Designing a nanobody against a HicA family toxin

This site on a HicA family addiction module toxin, from the Patescibacteria group, poses a mixed chemical problem. A helix exposes greasy side chains, while the loops and strands around it carry both acidic and basic groups. A binder, here a nanobody (VHH), has to cover the hydrophobic patch without stranding those charges away from water.

Target sequence: MPRINSVHWKEFERFLLAVGCTFKREKGDHRVYWKEGVKRPIVLPRDTALPVFIILNNLKVLGITREEYLAYLKK

Starting nanobody: QLQLVESGGGLVQAGGSLRLSCTASGSIYHMGWFRQGPGKEREFVAYIHWRTGKSYYADSVKGRFTISRDNAKNTLYLQMNSLKSEDTAVYYCAAVSLRNDDIIVWGKGTRVTVSS

Here is the predicted structure of the unmutated complex.
């Protein structure tokens, strides 16, 4: 069974950029990204240990499966 | 096994305040609040690093809501001020334990209704 672990926000940012998100702005302690076709902006807290529930929530907004994300991490 | 029990929901007029509580049974890495409004998907509200107390907020609640924790009671709080009708939702406590950091544990939820 695949496992999603907590990651540094910069590692998750690399994933966001790889799947076609673009950086829009930084607001205080978080960063905002956009992707064409997504209904809401992607919000990424600048946390050195992003909680798994934040990762999962952002994957849901992006329409990206757990399996697709884990495949990216194996590269 | 980690268990979460929420309380503090209710009916409140716009502009009012409400405090939510969530008591955890077990060791915590992170805890937070999500909410689900009528006909909407569950959305992030706030979270806290349990050991350090560092907190993060969604833009829609920043400046109005304050997340905090009490280590002695193993309890998470959400102080909600200046409530708006848009804040009407079922509020869910969520946690990631120190022992099983790949599993999200959810509470049953507590309803908050903000009337005009």
């Amino acid at each position: 069974m695949p496992r999603i672990n907590s990651v540094h926000w910069k590692e998750f940012e690399r994933f966001l950029l790889a799947v076609g998100c673009t950086f829009k702005r930084e607001k205080g302690d978080h960063r905002v990204y956009w992707k064409e076709g997504v209904k809401r902006p992607i919000v990424l807290p600048r946390d050195t240990a992003l909680p798994v529930f934040i990762i999962l929530n952002n994957l849901k907004v992006l329409g990206i499966t757990r399996e697709e994300y884990l495949a990216y991490l194996k590269k | 096994q980690l268990q979460l029990v929420e309380s503090g929901g209710g009916l409140v007029q716009a502009g009012g305040s409400l405090r939510l509580s969530c008591t955890a049974s077990g060791s915590i890495y992170h805890m937070g609040w999500f909410r689900q409004g009528p006909g909407k998907e569950r959305e992030f509200v706030a979270y806290i690093h349990w050991r350090t107390g560092k907190s993060y907020y969604a833009d829609s609640v920043k400046g109005r809501f304050t997340i905090s924790r009490d280590n002695a009671k193993n309890t998470l709080y959400l102080q909600m001020n200046s409530l708006k009708s848009e804040d009407t939702a079922v509020y869910y406590c969520a946690a990631v334990s120190l022992r099983n950091d790949d599993i999200i544990v959810w509470g049953k939820g507590t309803r908050v209704t903000v009337s005009s």

All structures and binding outcomes here are computed rather than measured. Numbering runs sequentially along each chain, not by an antibody scheme, and residues belong to the binder unless marked as the target's. Each variant is built on and compared with the incumbent, the best design so far.

Q: Does Y47K weaken the interaction between binder and target?

A: Yes, the predicted interaction is far weaker. Tyr47 lies against target Pro45, Pro51, Phe53 and Ile54 and hydrogen bonds to target Asp47. The lysine variant has no reliable pose, plausibly because a charge is costly among such nonpolar neighbours.

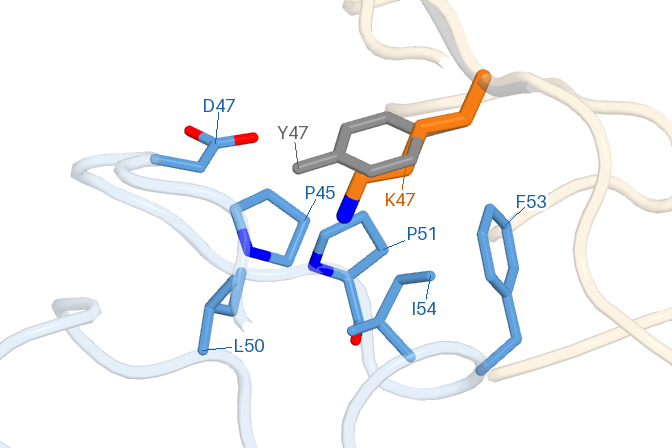
Y47K laid onto the earlier pose, with the old side chain gray, the new one orange and target residues, including Asp47, Pro51 and Phe53, blue. These views use one predicted model apiece and draw its polar contacts as dashes; only those that persist from model to model count as bonds in the text.

Q: Would Y47I strengthen the binder's grip?

A: No, the modelled grip weakens. Isoleucine is hydrophobic but cannot replace the tyrosine's hydrogen bond to target Asp47, and its placement is uncertain. Greasiness alone seems insufficient at this position.

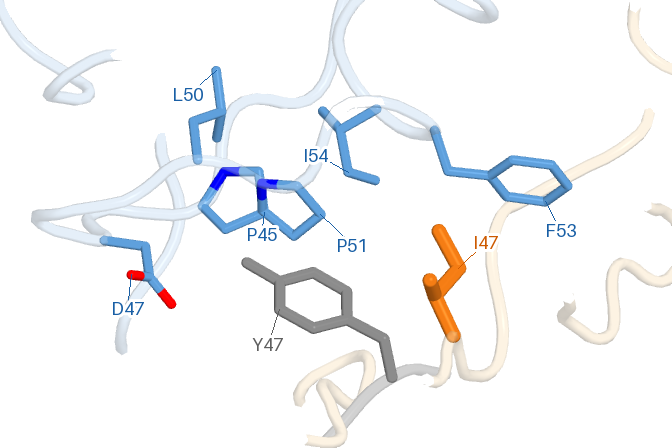
Y47I beside target Pro45, Asp47, Phe53 and Ile54.

Q: What's Y47R/H49P likely to do to binding?

A: It is predicted to diminish it greatly. Tyr47 and His49 both hydrogen bond to target Asp47, and replacing them leaves no trustworthy complex. Arginine brings charge to the hydrophobic patch and proline may distort the binder's strand, so either could be responsible.

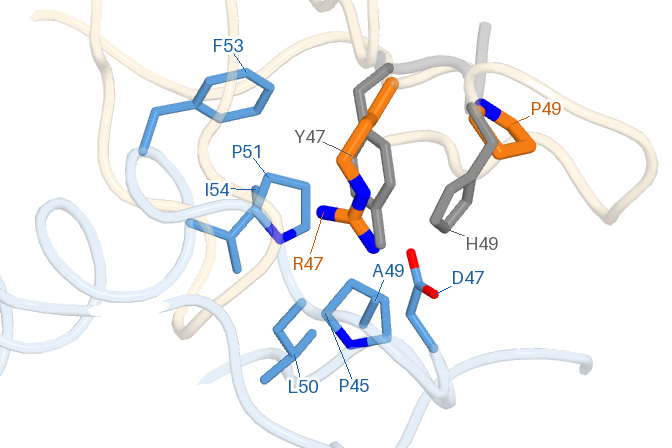
Y47R/H49P laid onto the earlier pose, near target Asp47, Ala49 and Phe53.

Q: What happens to binding when the binder carries H49I/Y56D?

A: Computed binding deteriorates, and the pose becomes uncertain. Isoleucine cannot make the hydrogen bond from His49 to target Asp47. Tyr56 rests against target Pro45 and Asp47, where an aspartate could meet repulsion. The effects cannot be separated.

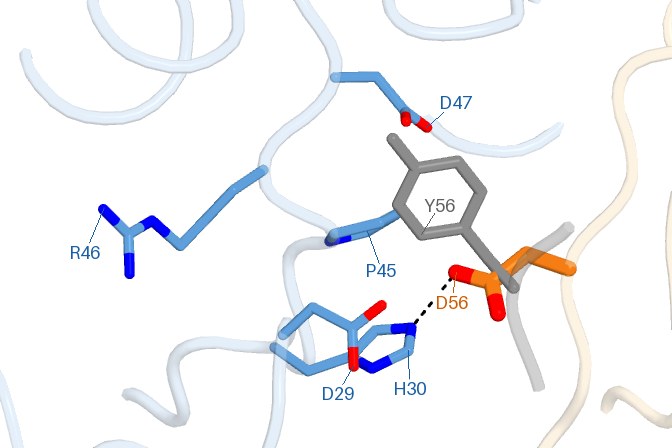
Y56D near target Asp29, Pro45 and Asp47.

Q: Does Y47N weaken the interaction?

A: No, the predicted interaction is essentially unaffected, although the pose shifts. Asn47 reaches only target Pro51 and Phe53, while His30 and His49 lose their hydrogen bonds to the target. In exchange, Tyr29 meets target Arg3 and bonds to the backbone of target Ile4, and His30 trades target Pro51 for target Val52. These gains may offset the missing ring. The starting design remains the incumbent.

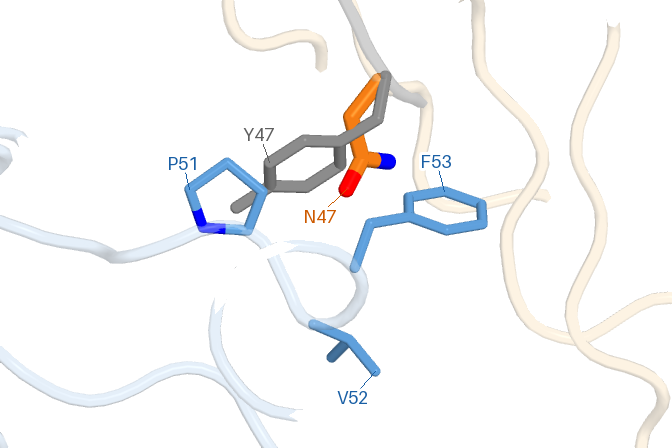
Y47N with the old binder laid onto the new pose, beside target Pro51, Val52 and Phe53.

Q: Would Y47R/Y56T/A94Y strengthen the grip?

A: No, the expected grip is much weaker, with no dependable pose. The tyrosines covering target Pro45 and Asp47 are removed, and Ala94, which only grazes target Phe53, becomes bulky. Lost packing, buried charge and crowding are all possible causes.

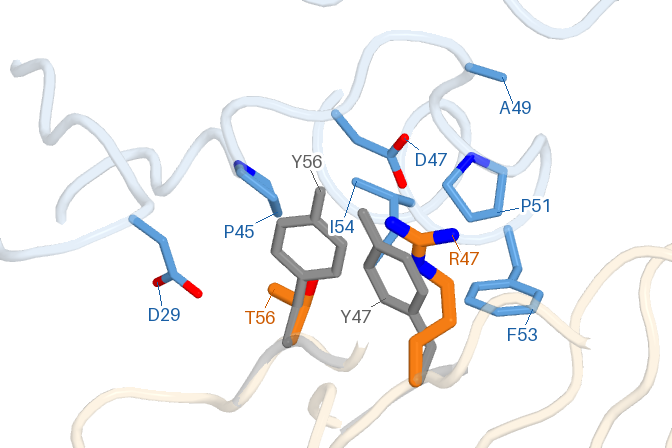
Y47R/Y56T laid onto the earlier pose, near target Pro45, Asp47 and Phe53.

Q: What's Y29K/H49K/D102E likely to do to binding?

A: It is predicted to enhance it. Where His49 offers a hydrogen bond, Lys49 forms a salt bridge with target Asp47 and also bonds to the backbone of target Ala49, a contact His30 gives up. Glu102 stays against target Arg3 and reaches further, to the backbone of target Ile4 and a salt bridge with target Arg66. Lys29 makes no lasting contact, replacing a tyrosine that makes little. Elsewhere, Asp59 pairs with target Arg25 and Ile104 leaves target Val52. Better charge pairing may explain the gain, though no substitution is isolated. This variant becomes the incumbent.

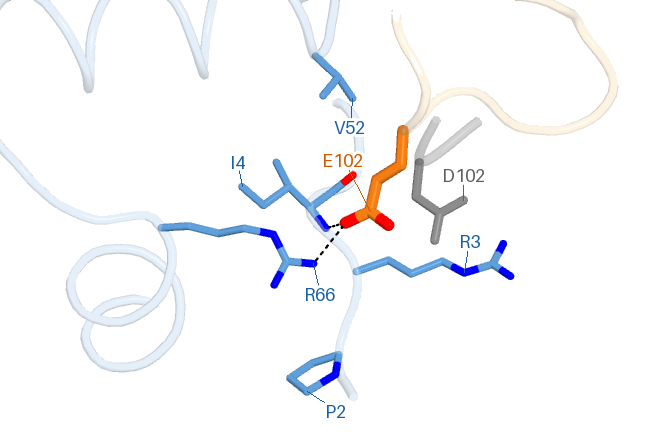
D102E beside target Arg3, Ile4 and Arg66.

Q: What happens when the binder carries N100R/E102D?

A: Modelled binding improves. Back as aspartate, residue 102 gives up target Ile4 and Arg66 but forms a salt bridge with target Arg3, and Ile104 regains target Val52. Arg100 replaces a peripheral asparagine and puts positive charge near that same target arginine, which should be unfavourable, so the contacts explain the result only partly. Both substitutions carry forward.

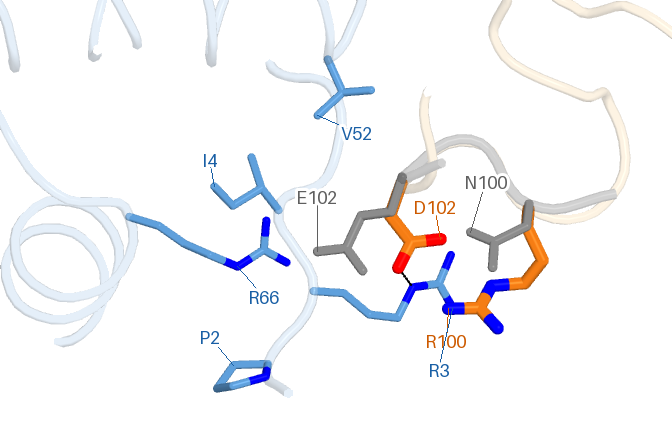
N100R/E102D near target Arg3, Ile4 and Arg66.

Q: Does S55A/R100D/I104L weaken the interaction?

A: Yes, the computed interaction weakens. Asp100 removes the like-charge encounter with target Arg3, but Asp102 loses its salt bridge there. Leu104 keeps target Phe53 while losing target Val52, and residue 55 only brushes target Asp29 in either form. The losses seem to outweigh any relief from repulsion.

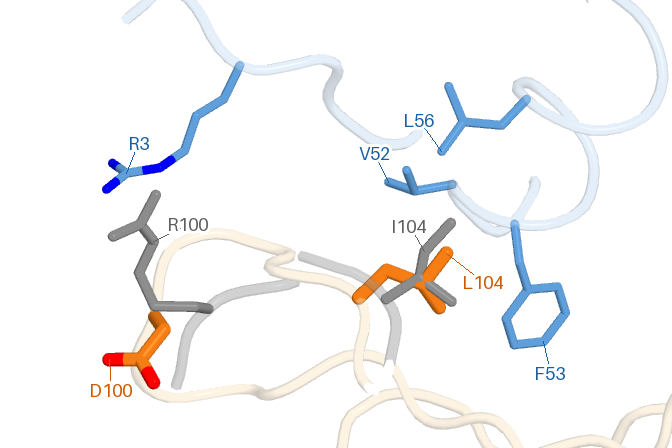
R100D/I104L with target Arg3, Val52 and Phe53.

Q: Would Y56N/D102Y strengthen the grip?

A: No, the predicted grip weakens sharply, and the binder cannot be placed reliably. The variant removes both the ring lying against target Asp29, Pro45 and Asp47 and the charge paired with target Arg3. Either loss could matter.

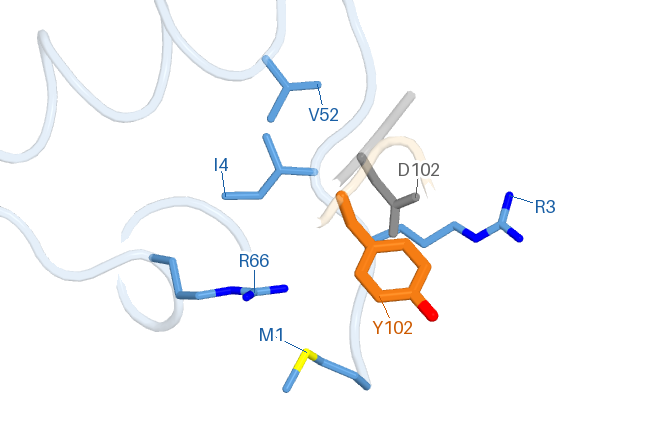
D102Y near target Arg3, Ile4 and Arg66.

Q: What's I104L alone likely to do to binding?

A: It is expected to diminish it greatly. Ile104 touches target Val52 and Phe53, whereas leucine touches target Phe53 and Leu56, further along the helix. The side chains are isomers, so shape is the likely issue: branching next to the backbone, as in isoleucine, may fit this surface better.

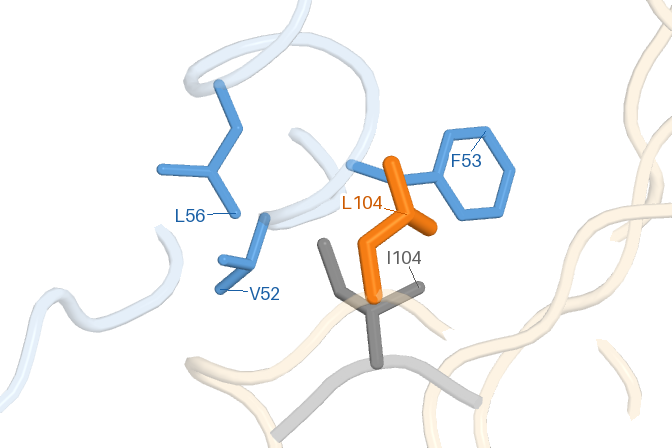
I104L against target Val52, Phe53 and Leu56.

Q: What happens when the binder carries H30F/I104W?

A: Predicted binding deteriorates badly, with no credible pose. His30 sits against target Pro51 and Phe53, and Ile104 against target Val52 and Phe53. Enlarging both may overcrowd the start of the helix, however hydrophobic the replacements are.

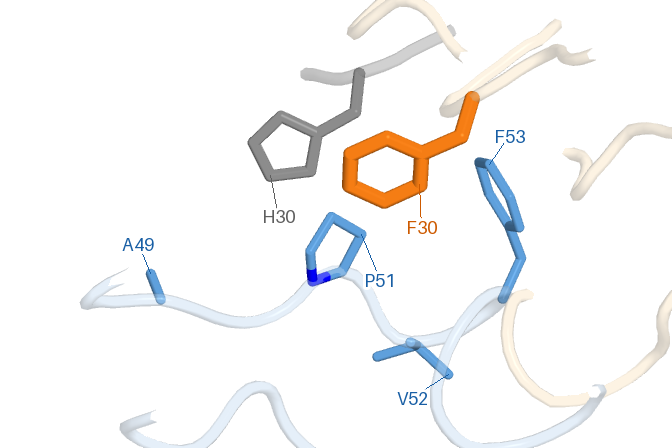
H30F beside target Ala49, Pro51 and Phe53.

Q: Does K49W/A95W/I104Y weaken the interaction?

A: Yes, the modelled interaction is far weaker. The salt bridge from Lys49 to target Asp47 is sacrificed, a ring replaces Ile104 at the target helix, and Ala95, which has no regular target contact, becomes large enough that it might disturb the nanobody's fold. Without a settled pose, the cause stays open.

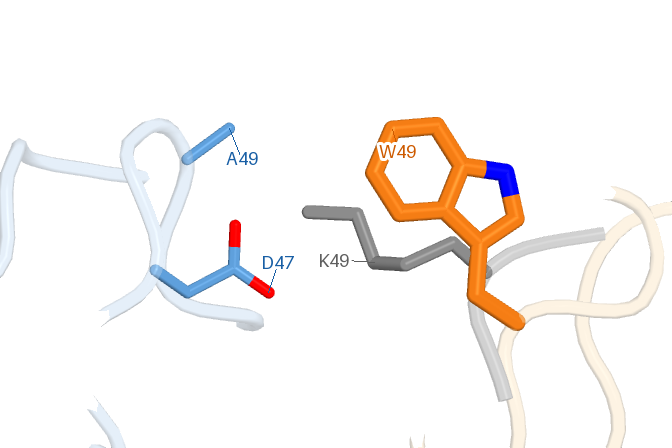
K49W near target Asp47 and Ala49.

Q: Would Y56W strengthen the grip?

A: Yes, it strengthens predicted binding. Tryptophan keeps the tyrosine's contacts with target Asp29, Pro45 and Asp47 and adds a hydrogen bond to the backbone of target Asp29. A broader ring with its own hydrogen bond donor appears to suit this partly polar surface. Trp56 joins the incumbent.

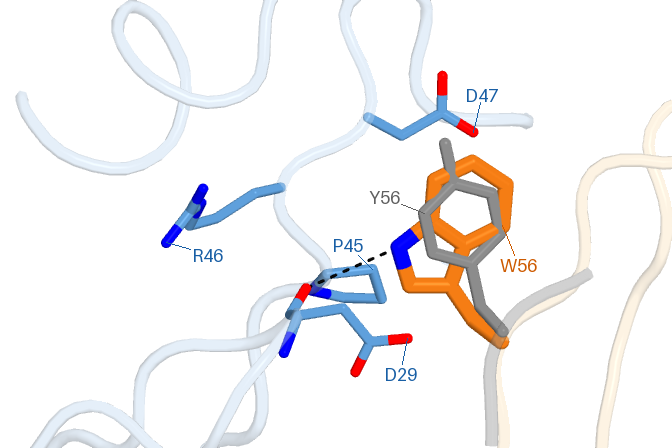
Y56W against target Asp29, Pro45 and Asp47.

Q: What's G32N/Y47F/V96T likely to do to binding?

A: It is predicted to diminish it severely, leaving the pose unresolved. All these positions border target Phe53, Gly32 only marginally. Asparagine and threonine bring polar groups toward that ring, while phenylalanine lacks the hydroxyl that bonds Tyr47 to target Asp47. The hydroxyl alone cannot be blamed.

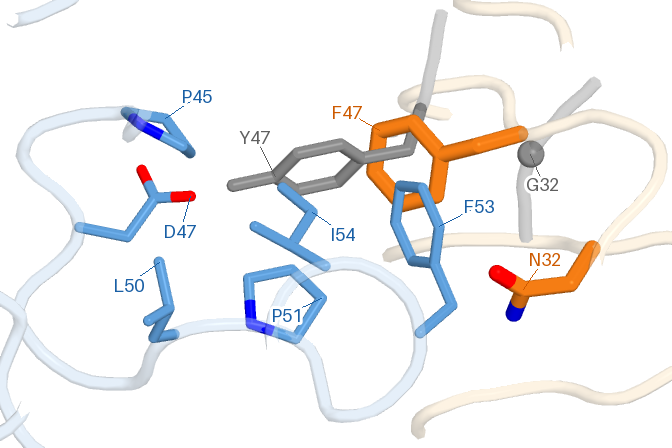
G32N/Y47F near target Asp47, Pro51 and Phe53.

Q: What happens when the binder carries I104V?

A: Computed binding improves. Valine keeps both the branch next to the backbone and the contacts with target Val52 and Phe53. Elsewhere, Ala94 meets target Phe53 as Val96 leaves it, and Asp101 gains hydrogen bonds to target Asn5 and Ser6. Lys49 loses its close packing with target Asp47 and its bond to target Ala49, but keeps the salt bridge. The smaller side chain may let the neighbouring loop settle differently. Val104 carries forward.

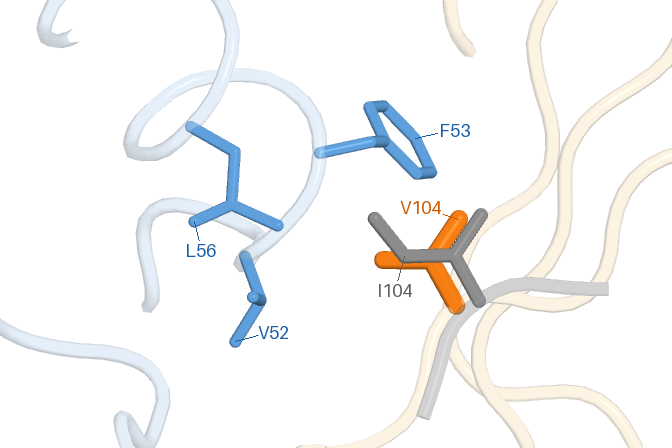
I104V beside target Val52, Phe53 and Leu56.

Q: Does W56H/D101S weaken the interaction?

A: Yes, the predicted loss is large. His56 hydrogen bonds to target Asp29 and still touches target Pro45, but lacks the tryptophan's contact with target Asp47. Ser101 loses the aspartate's bonds to target Asn5 and Ser6 and merely skims target Val52. Val96 returns to target Phe53, apparently without making up for these losses.

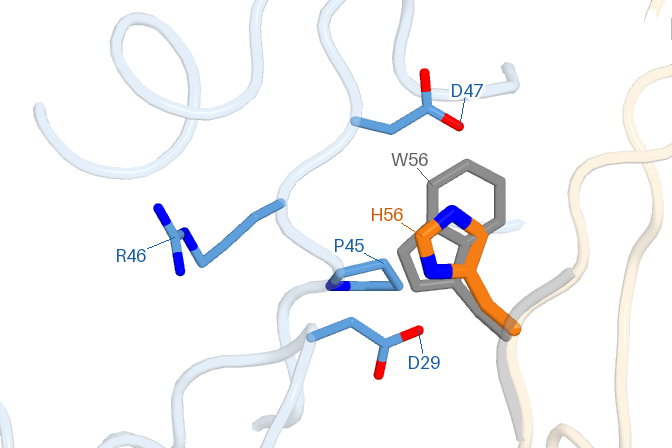
W56H near target Asp29, Pro45 and Asp47.

Q: Would V104F strengthen the grip?

A: No, the modelled grip is much weaker. Phenylalanine keeps target Val52 and Phe53 and adds target Leu56, and Lys49 and Val96 recover their earlier contacts, while Asp101 loses its bond to target Asn5. These contacts hardly explain so large a drop, though it fits a preference for a compact side chain here.

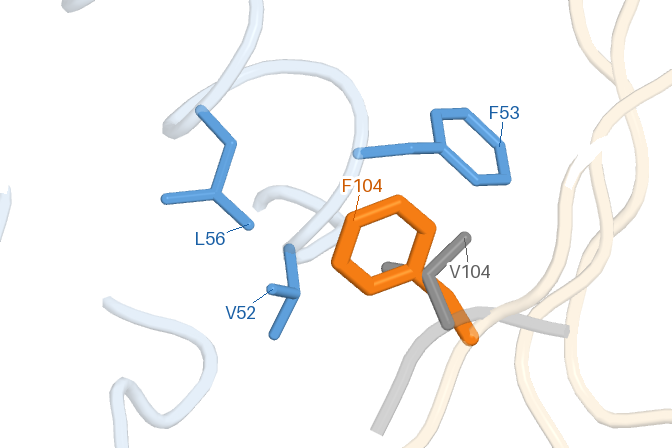
V104F against target Val52, Phe53 and Leu56.

The best design overall is the incumbent established by I104V. It differs from the start by Y29K/H49K/Y56W/N100R/I104V and is predicted to bind far better, with a confidently modelled interface.

Final nanobody: QLQLVESGGGLVQAGGSLRLSCTASGSIKHMGWFRQGPGKEREFVAYIKWRTGKSWYADSVKGRFTISRDNAKNTLYLQMNSLKSEDTAVYYCAAVSLRRDDIVVWGKGTRVTVSS

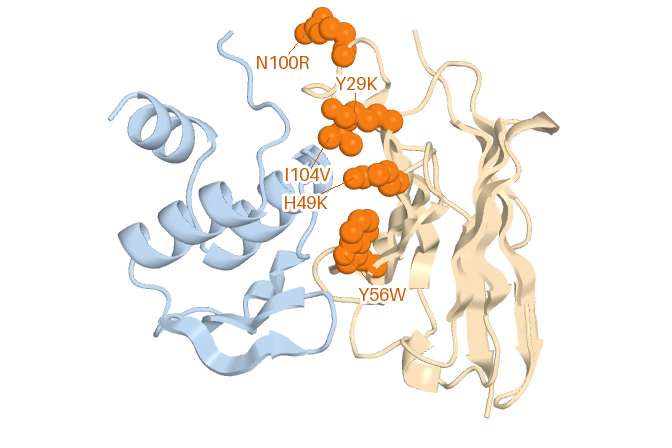
The final complex, with the target pale blue, the binder pale orange and side chains that differ from the start as orange spheres.

The predictions favor a binder that surrounds target Phe53 closely, using His30, Phe34, Tyr47, Ala94 and Val104. Position 104 gives the clearest lesson: a small hydrophobic side chain branched next to the backbone does best, with valine ahead of isoleucine, and leucine and phenylalanine far behind. At position 47, tyrosine combines packing with a hydrogen bond, although asparagine does about as well in a shifted pose. Position 56 favors a broad aromatic ring over target Pro45 and its acidic neighbours.

Around that core, the favored designs pair Lys49 with target Asp47, Asp102 with target Arg3, and Asp101 with target Asn5 and Ser6, though none of these positions is tested alone. The predictions argue against positive charge or isoleucine at position 47, and against combinations that shrink residue 56, strip away these polar partners or crowd the target helix with large rings.